The target was a bacterial (Pseudomonadota) methylenetetrahydrofolate reductase, an enzyme of folate metabolism, or possibly just one domain of it. Its site comprised a helix, a neighbouring strand and the loops around them. Nothing was tested at the bench: all structures and all effects on binding were computed.

Target sequence: MDAGANRAITQFFFDVESYLRFRDRCVSAGIDVEIIPGILPVSNFKQAKKFADMTNVRIPSWMSLMFEGLDDDAETRKLVGANIAMDMVKILSREGVKDFHFYTLNRAEMSYAICHTLGVRPGL

Starting binder sequence: DPLLRFLRLFLSFIDFFAEHRAKGLSFREIFDLFQSEYEEEIEALLAAAGDDDDDDDDDDDDDFVLRLRDKDGRRRFTFTLHFDVVTAHVRLDQ

Predicted starting complex, target first:
Amino acid sequence: MDAGANRAITQFFFDVESYLRFRDRCVSAGIDVEIIPGILPVSNFKQAKKFADMTNVRIPSWMSLMFEGLDDDAETRKLVGANIAMDMVKILSREGVKDFHFYTLNRAEMSYAICHTLGVRPGL
Amino acid sequence: DPLLRFLRLFLSFIDFFAEHRAKGLSFREIFDLFQSEYEEEIEALLAAAGDDDDDDDDDDDDDFVLRLRDKDGRRRFTFTLHFDVVTAHVRLDQ
């Protein structure tokens, strides 16, 4: 039953376990809002790092290693980024997640994410 | 895997959109050009999904919705593109 229910989309993340813990805490607290994970598929890793720094999202070291040496190979970067995002979806799907939001790094979405982060987590 | 093919196309579309938006094209114009230029990759996605009961018309001027199934009909993929912000929403329907 979805009468009057709201859906919330998380800020993007690369640490799936952090999302799952947040969701589990919401469920334990009786929150009935569907928590949709926001996933950022990455191919331009330099741009993604800048965006993550601006929004206080950590880039895992394994991710940096996967993009190492690929600055001049955009097609391989897209394949790597697509596989990372797919693996996150598969892991989350096993944990019962059915809906996924995919962010982009376009200017409008970047401005929105910065404003949302500042408004929700003052001082974080 | 239709999800992997979609994600690769999604990333390619983002690059394509940024390039052509800078030239002043609207989202609809860019989307039409992308479909023409990436026809083989899009056809591969549709073939991998195995569903040509095409629902790519949407109910909202700001959204484009594509619903695909595995060739076996086991998984459903709902892709929603929001025209005013280039994002995607994926629903896995078991």
């Amino acid at each position: 039953m979805d009468a009057g229910a709201n859906r919330a989309i998380t800020q993007f993340f690369f640490d799936v376990e952090s999302y799952l813990r947040f969701r589990d805490r919401c469920v334990s607290a009786g929150i009935d809002v569907e928590i949709i994970p926001g996933i950022l598929p990455v191919s331009n890793f330099k741009q993604a790092k800048k965006f993550a720094d601006m929004t206080n999202v950590r880039i895992p070291s394994w991710m940096s290693l996967m993009f190492e040496g690929l600055d001049d190979d955009a097609e391989t970067r897209k394949l790597v980024g697509a596989n990372i995002a797919m693996d996150m979806v598969k892991i989350l799907s096993r944990e019962g997640v059915k809906d996924f939001h995919f962010y982009t790094l376009n200017r409008a979405e970047m401005s929105y994410a910065i404003c949302h982060t500042l408004g929700v987590r003052p001082g974080l | 895997d239709p999800l992997l093919r979609f994600l690769r196309l999604f990333l390619s579309f983002i690059d394509f959109f940024a390039e052509h938006r800078a030239k002043g094209l609207s989202f609809r114009e860019i989307f039409d050009l992308f479909q023409s230029e990436y026809e083989e990759e899009i056809e591969a996605l549709l073939a991998a999904a195995g569903d040509d009961d095409d629902d790519d018309d949407d109910d909202d001027d700001d959204d484009f919705v594509l619903r695909l199934r595995d060739k076996d009909g086991r998984r459903r993929f709902t892709f929603t593109l929001h025209f005013d912000v280039v994002t995607a929403h994926v629903r896995l329907d078991q």

The 94-residue minibinder laid its first helix against the target's K78 to K90 stretch and its loop at P41. The binder's fourth strand paired with the target's backbone from K98 to T104. Each mutant was built on, and compared with, the baseline, meaning the best design up to that point.

R to L at position 8 with L to I at position 92 was examined for binding, and the prediction was a gain over the starting design. In the binder's helix, R8 had touched the target's L79, while L8 also reached K78 and A82. Leucine plausibly suited this largely nonpolar patch and removed a positive charge near the target's K78. In the strand, I92 kept leucine's backbone hydrogen bond to the target's K98 and its contact with F100. Neither swap was tested alone, and both entered the baseline.

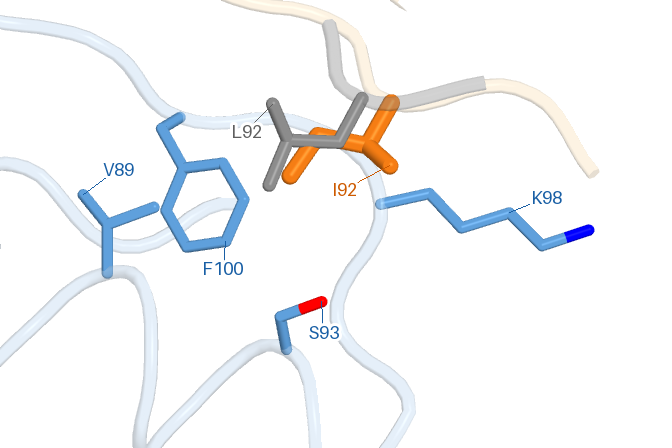
L to I at position 92 near the target's V89, S93, K98 and F100, with the old side chain gray, the new one orange and target residues blue. Each close-up shows one of several predicted models, with close polar atoms joined by dashes; only those that persist from model to model count as bonds in the text.

I'd call V to L at position 85, A to R at position 88 and V to I at position 90 a predicted loser for binding. The binder's A88 and V90 had hydrogen-bonded to the backbones of the target's F102 and F100 and nestled against their rings. The pose moved, and none of the new residues held a lasting contact, including L85 in the loop. A long, charged arginine beside the target's F102 was the likeliest cause. The baseline stayed.

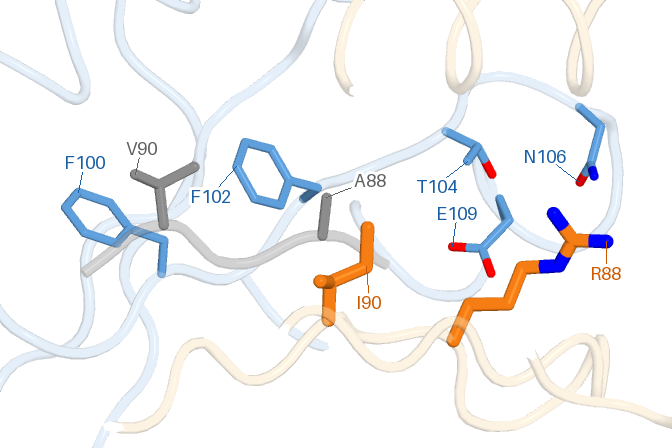
A to R at position 88 and V to I at position 90, with the old binder laid onto the new pose, near the target's F100, F102 and T104.

The mutant with F to L at position 10 and A to M at position 88 was a weaker predicted binder than the baseline and was dropped. The binder's F10 had spanned the target's P41, F102, Y103 and T104, but leucine reached only F102. M88 kept the backbone bond to the target's F102 while losing the side-chain contact. Either loss could have mattered.

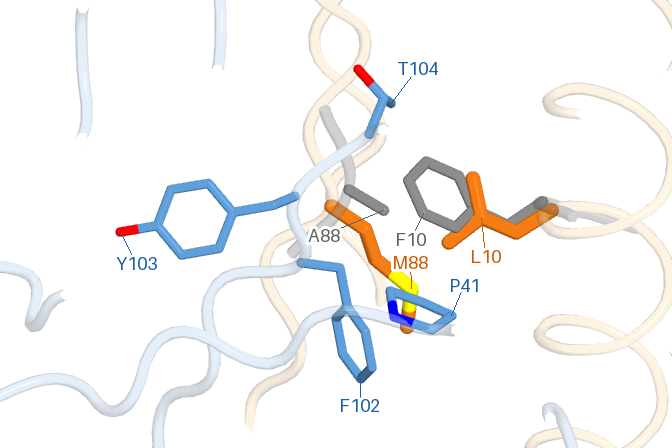
F to L at position 10 and A to M at position 88 beside the target's P41, F102, Y103 and T104.

In silico, D to V at position 1 with L to D at position 7 lowered affinity sharply, and the pair was discarded. The complex could not be modelled reliably. The binder's D1 had formed a salt bridge with the target's K90, and L7 had sat among the target's A82, A85, M86 and F102. Burying a carboxylate in that greasy pocket probably cost more than losing the terminal salt bridge.

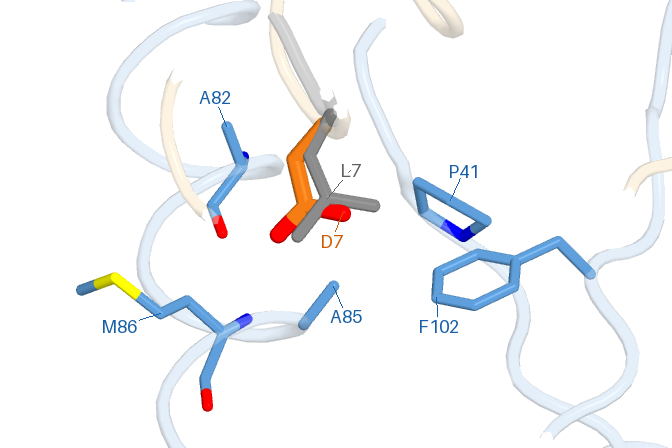
L to D at position 7 among the target's A82, A85, M86 and F102.

For D to E at position 15, the binding prediction was parity with the baseline. Both acids formed a salt bridge from the binder's helix to the target's K78. The longer glutamate also approached the target's E75, a like charge that may have offset any benefit of its reach. D15 was kept.

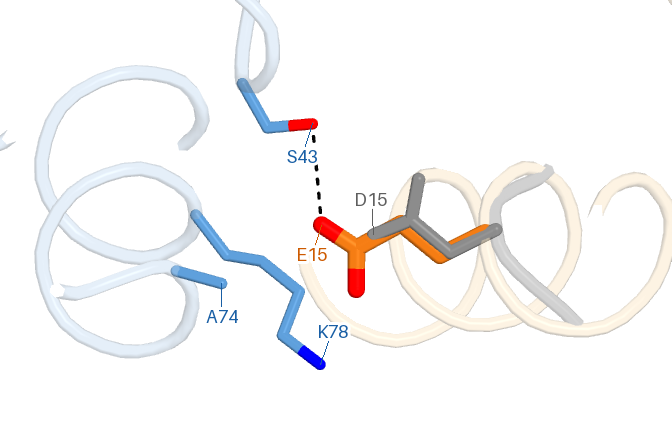
D to E at position 15 near the target's S43, A74 and K78.

I'd rate L to Q at position 11 with T to F at position 87 a loser for predicted binding. The binder's L11 had lain between the target's P41, K78 and A82. Glutamine lost A82 and brought a polar amide to a mostly nonpolar spot, a plausible penalty. On the strand, F87 touched the target's H101 just as threonine had. Neither swap was kept.

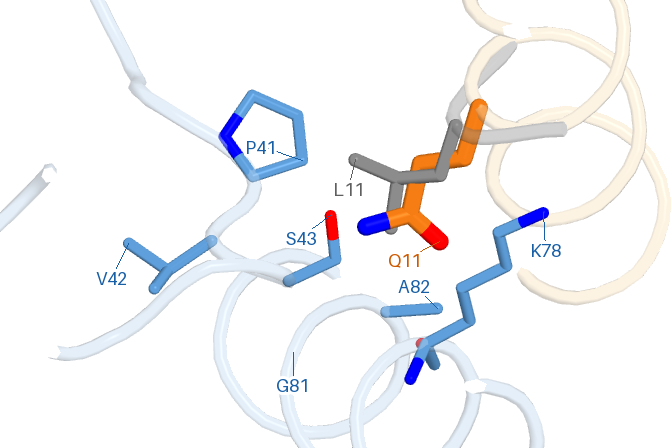
L to Q at position 11 beside the target's P41, K78 and A82.

Set against the baseline, A to W at position 88 gave a weaker predicted binder and was rejected. Tryptophan kept both the backbone bond and the side-chain contact with the target's F102. Elsewhere, the binder's L11 gained contacts, but its L4, D15 and I92 lost the target's N83, K78 and F100, respectively. This suggested that bulk at position 88 disturbed the seating of both helix and strand.

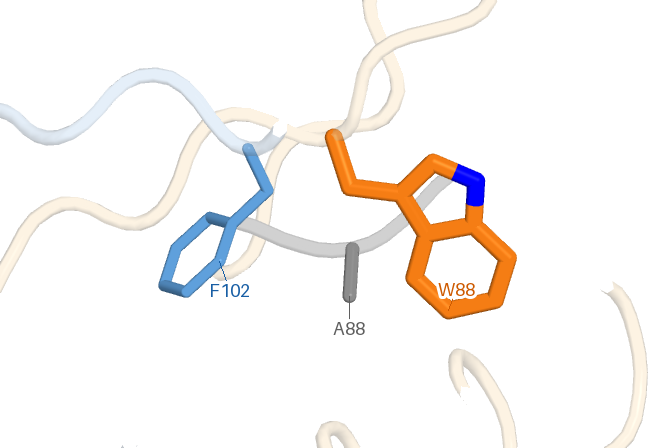
A to W at position 88 against the target's F102.

In silico, I to R at position 92 reduced affinity. Arginine kept the backbone bond to the target's K98 and added a hydrogen bond to S93, but gave up the contact with F100. The binder's H89 also lost its hydrogen bonds to the target's D99 and F100. A new polar contact apparently could not replace nonpolar packing at this end of the strand, and I92 stayed.

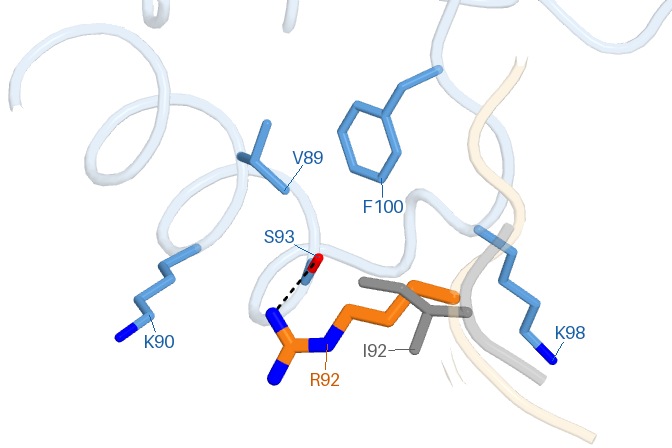
I to R at position 92 near the target's S93, K98 and F100.

For L to F at position 11 with S to A at position 12, the computed result was a loss of binding relative to the baseline. The binder's F11 added the target's V42 and S43 to leucine's contacts, but A12 could not make serine's hydrogen bond to the target's K78. The binder's L4 and L8 also lost contacts, so the ring may have nudged the helix. Both swaps were dropped.

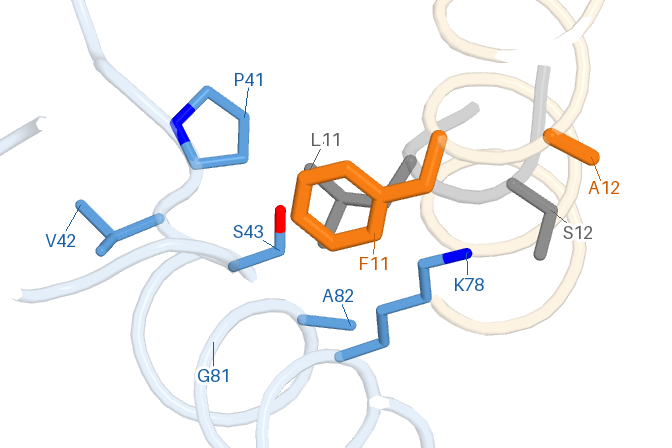
L to F at position 11 and S to A at position 12 near the target's P41, V42, S43 and K78.

I'd call L to Y at position 7 with L to Y at position 11 a heavy loser for predicted binding. No dependable complex emerged. These binder leucines had flanked the target's A82, with L7 reaching F102 and L11 reaching P41. Tyrosines were probably too large for that space, and their hydroxyls costly to bury. The leucines stayed.

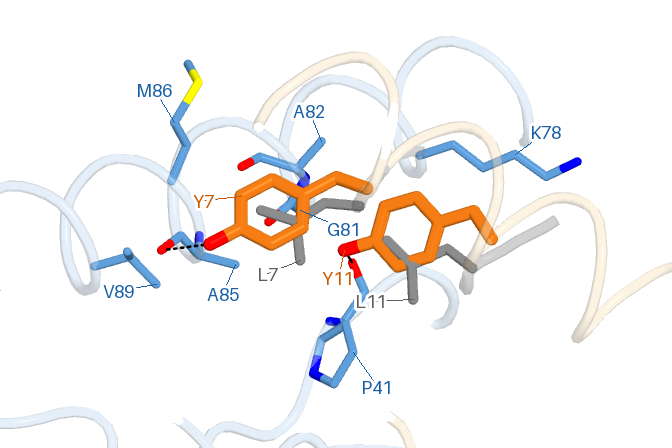
L to Y at positions 7 and 11 among the target's P41, K78, A82, A85 and M86.

The V to S at position 85 mutant was a stronger predicted binder and became the baseline. In the binder's loop, valine had only grazed the target's N106, and serine made no persistent contact. The binder's R91 also drew near the target's K98, a like charge, so the contacts did not explain the gain. Serine may simply have suited an exposed loop better.

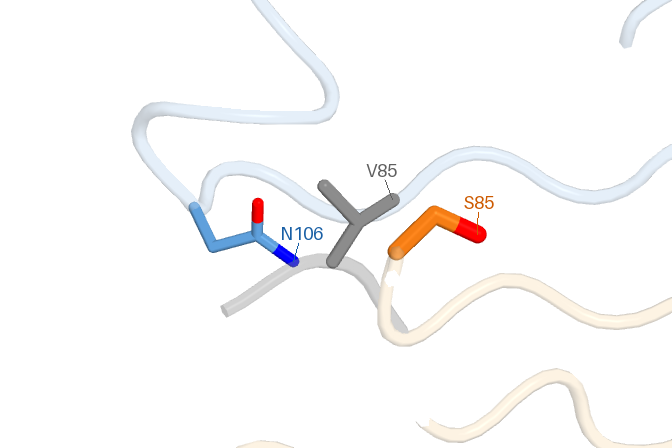
V to S at position 85 near the target's N106.

In silico, L to M at position 3, L to F at position 4 and D to V at position 59 together raised affinity, and all were carried forward. The binder's M3 kept the target's V89 and traded M86 for F102. F4 covered the target's A82, N83 and M86 as leucine had, perhaps more fully. Position 59, in the binder's first strand, was off the interface. The gain could not be assigned to one swap, and came despite the binder's D1 losing its salt bridge.

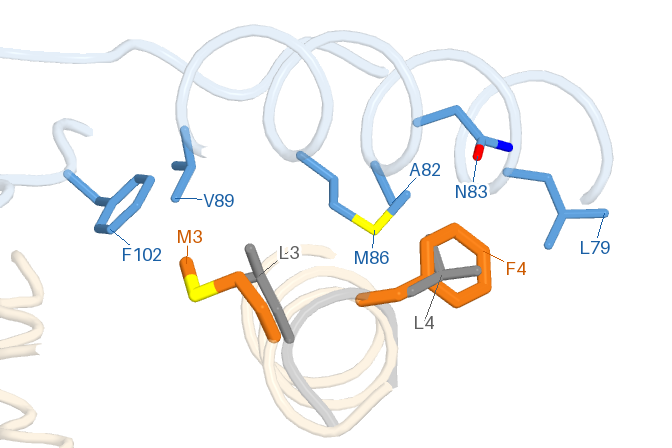
L to M at position 3 and L to F at position 4 near the target's A82, N83, M86, V89 and F102.

With F to I at position 10, D to T at position 15 and V to I at position 90, the binding prediction was a large loss. The binder's I10 merely brushed the target's P41, where phenylalanine had also covered F102, Y103 and T104. T15 gave up a faint contact with the target's K78, while I90 preserved valine's contacts. Losing the ring seemed the best explanation, and the baseline stood.

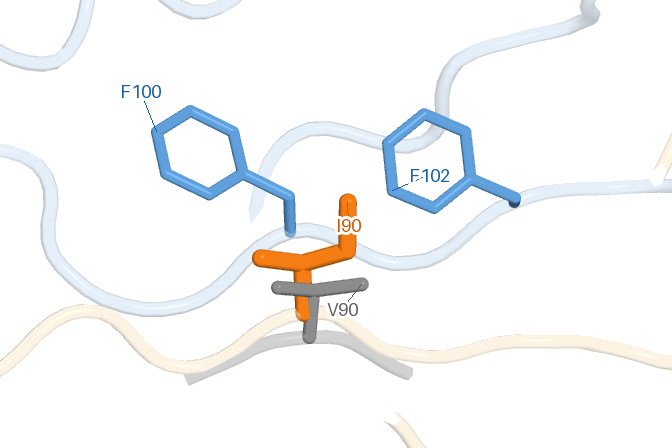
V to I at position 90 beside the target's F100 and F102.

I'd judge R to F at position 21 with T to P at position 87 a severe loser for predicted binding. The mutant could not be placed on the target with confidence and was discarded. In the binder's helix, R21 had made no regular contact, whereas T87 had rested on the target's H101. Proline lacks a backbone NH and distorts strands, so it probably disrupted the pairing.

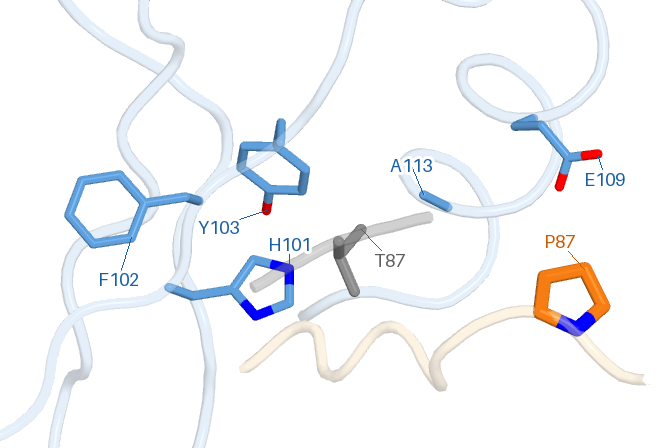
T to P at position 87, laid onto the earlier design's pose, near the target's H101, F102 and Y103.

The mutant with A to W at position 88, R to V at position 91 and I to Q at position 92 was a far weaker predicted binder and was rejected. The binder's strand kept its backbone bonds to the target's F102 and K98. However, V91 lost arginine's salt bridge to the target's D99, and Q92 exchanged the target's F100 for a hydrogen bond to S93, much as R92 had. W88 had already fared poorly alone, so all three may have contributed.

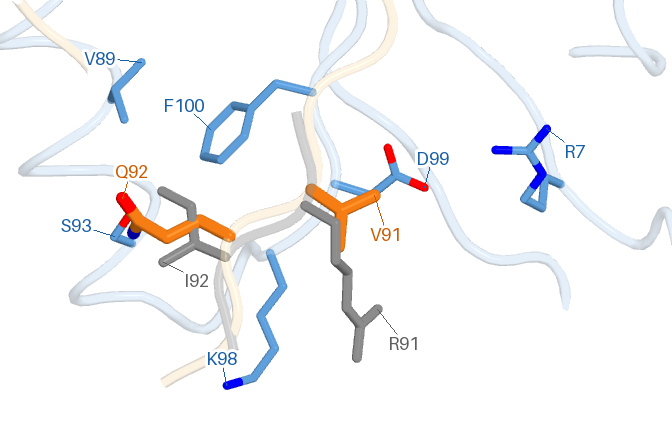
R to V at position 91 and I to Q at position 92 near the target's S93, K98, D99 and F100.

In silico, D to E at position 15, retried on the newer baseline, left affinity essentially unchanged. The binder's aspartate now only skimmed the target's K78, while glutamate lay against it and formed a salt bridge. That bridge seemed to be worth little, perhaps because it was exposed to water. D15 remained.

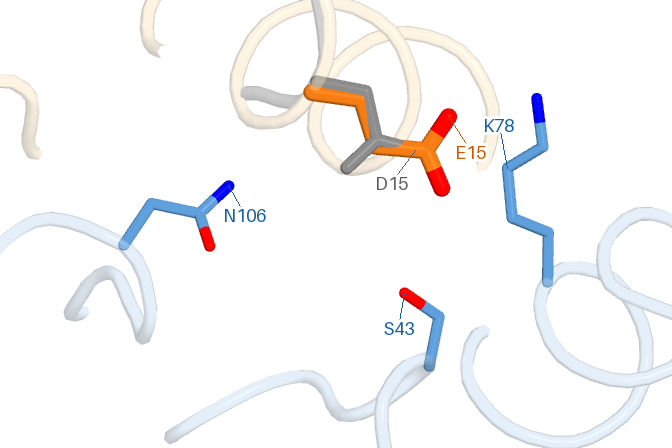
D to E at position 15 near the target's S43, K78 and N106.

For M to L at position 3 with F to P at position 27, the prediction was a gain in binding, and the pair entered the baseline. The restored binder L3 touched the target's M86 and V89, giving up F102. The binder's D1 regained its salt bridge to the target's K90, and F4 reached the target's L79. Position 27, in the binder's second helix, was away from the target, so any effect there was presumably indirect. Neither swap was isolated.

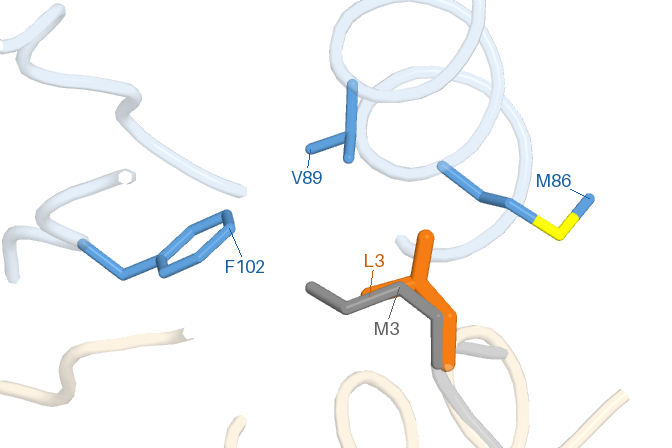
M to L at position 3 beside the target's M86, V89 and F102.

I'd call F to M at position 10 with V to Q at position 90 a big loser for predicted binding, and it was not kept. The binder's M10 retained the target's P41 and F102 but lost Y103. Q90 lost valine's backbone bond to the target's F100 and its contact with F102. The pose changed, and the binder's A88 lost its backbone bond too. A polar side chain facing the target's aromatic rings may have unseated the strand.

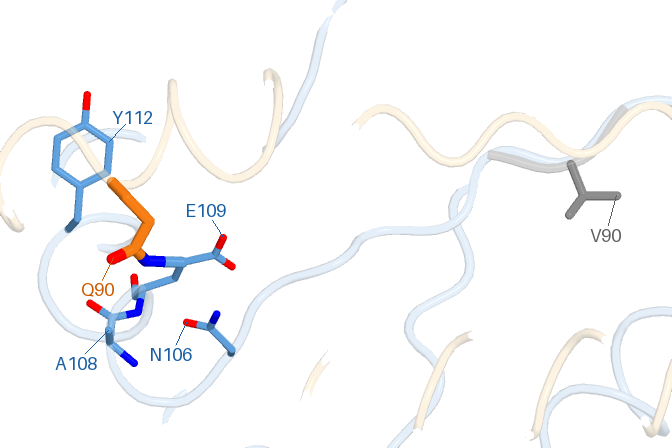
V to Q at position 90, with the old binder laid onto the new pose, near the target's N106, A108, E109 and Y112.

The best design was thus the baseline that included L3 and P27. It differed from the start at F4, L8, P27, V59, S85 and I92, and was predicted to bind far better, with a confidently modelled interface.

Final binder sequence: DPLFRFLLLFLSFIDFFAEHRAKGLSPREIFDLFQSEYEEEIEALLAAAGDDDDDDDDVDDDDFVLRLRDKDGRRRFTFTLHFDSVTAHVRIDQ

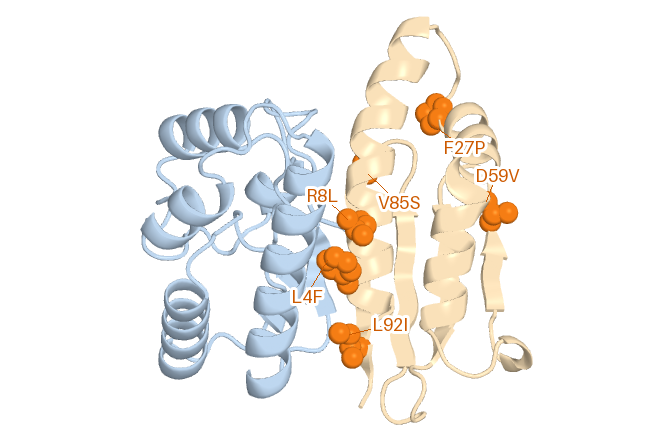
The final complex, with the target pale blue, the binder pale orange and side chains that differ from the start as orange spheres.

The predictions favored a nonpolar helix face beside a paired strand, although many swaps were tested only in combination. On the binder's helix, that meant leucine at positions 3, 7, 8 and 11 and phenylalanine at 4, covering the target from K78 to V89. Phenylalanine at binder position 10 bridged the target's P41, F102 and Y103, and every mutant replacing it fared worse. At the edges, the binder's D1 paired with the target's K90, and either acid served at position 15.

On the binder's strand, the predictions favored backbone bonds from positions 88, 90 and 92 to the target's F102, F100 and K98, with a small alanine at 88 and branched nonpolar side chains at 90 and 92. The binder's H89 and R91 supplied polar partners for the target's D99, and serine beat valine at loop position 85. They argued against charged, polar or aromatic replacements at binder positions 7 and 11, bulk at 88, polar side chains at 90 and 92, and proline within the paired strand.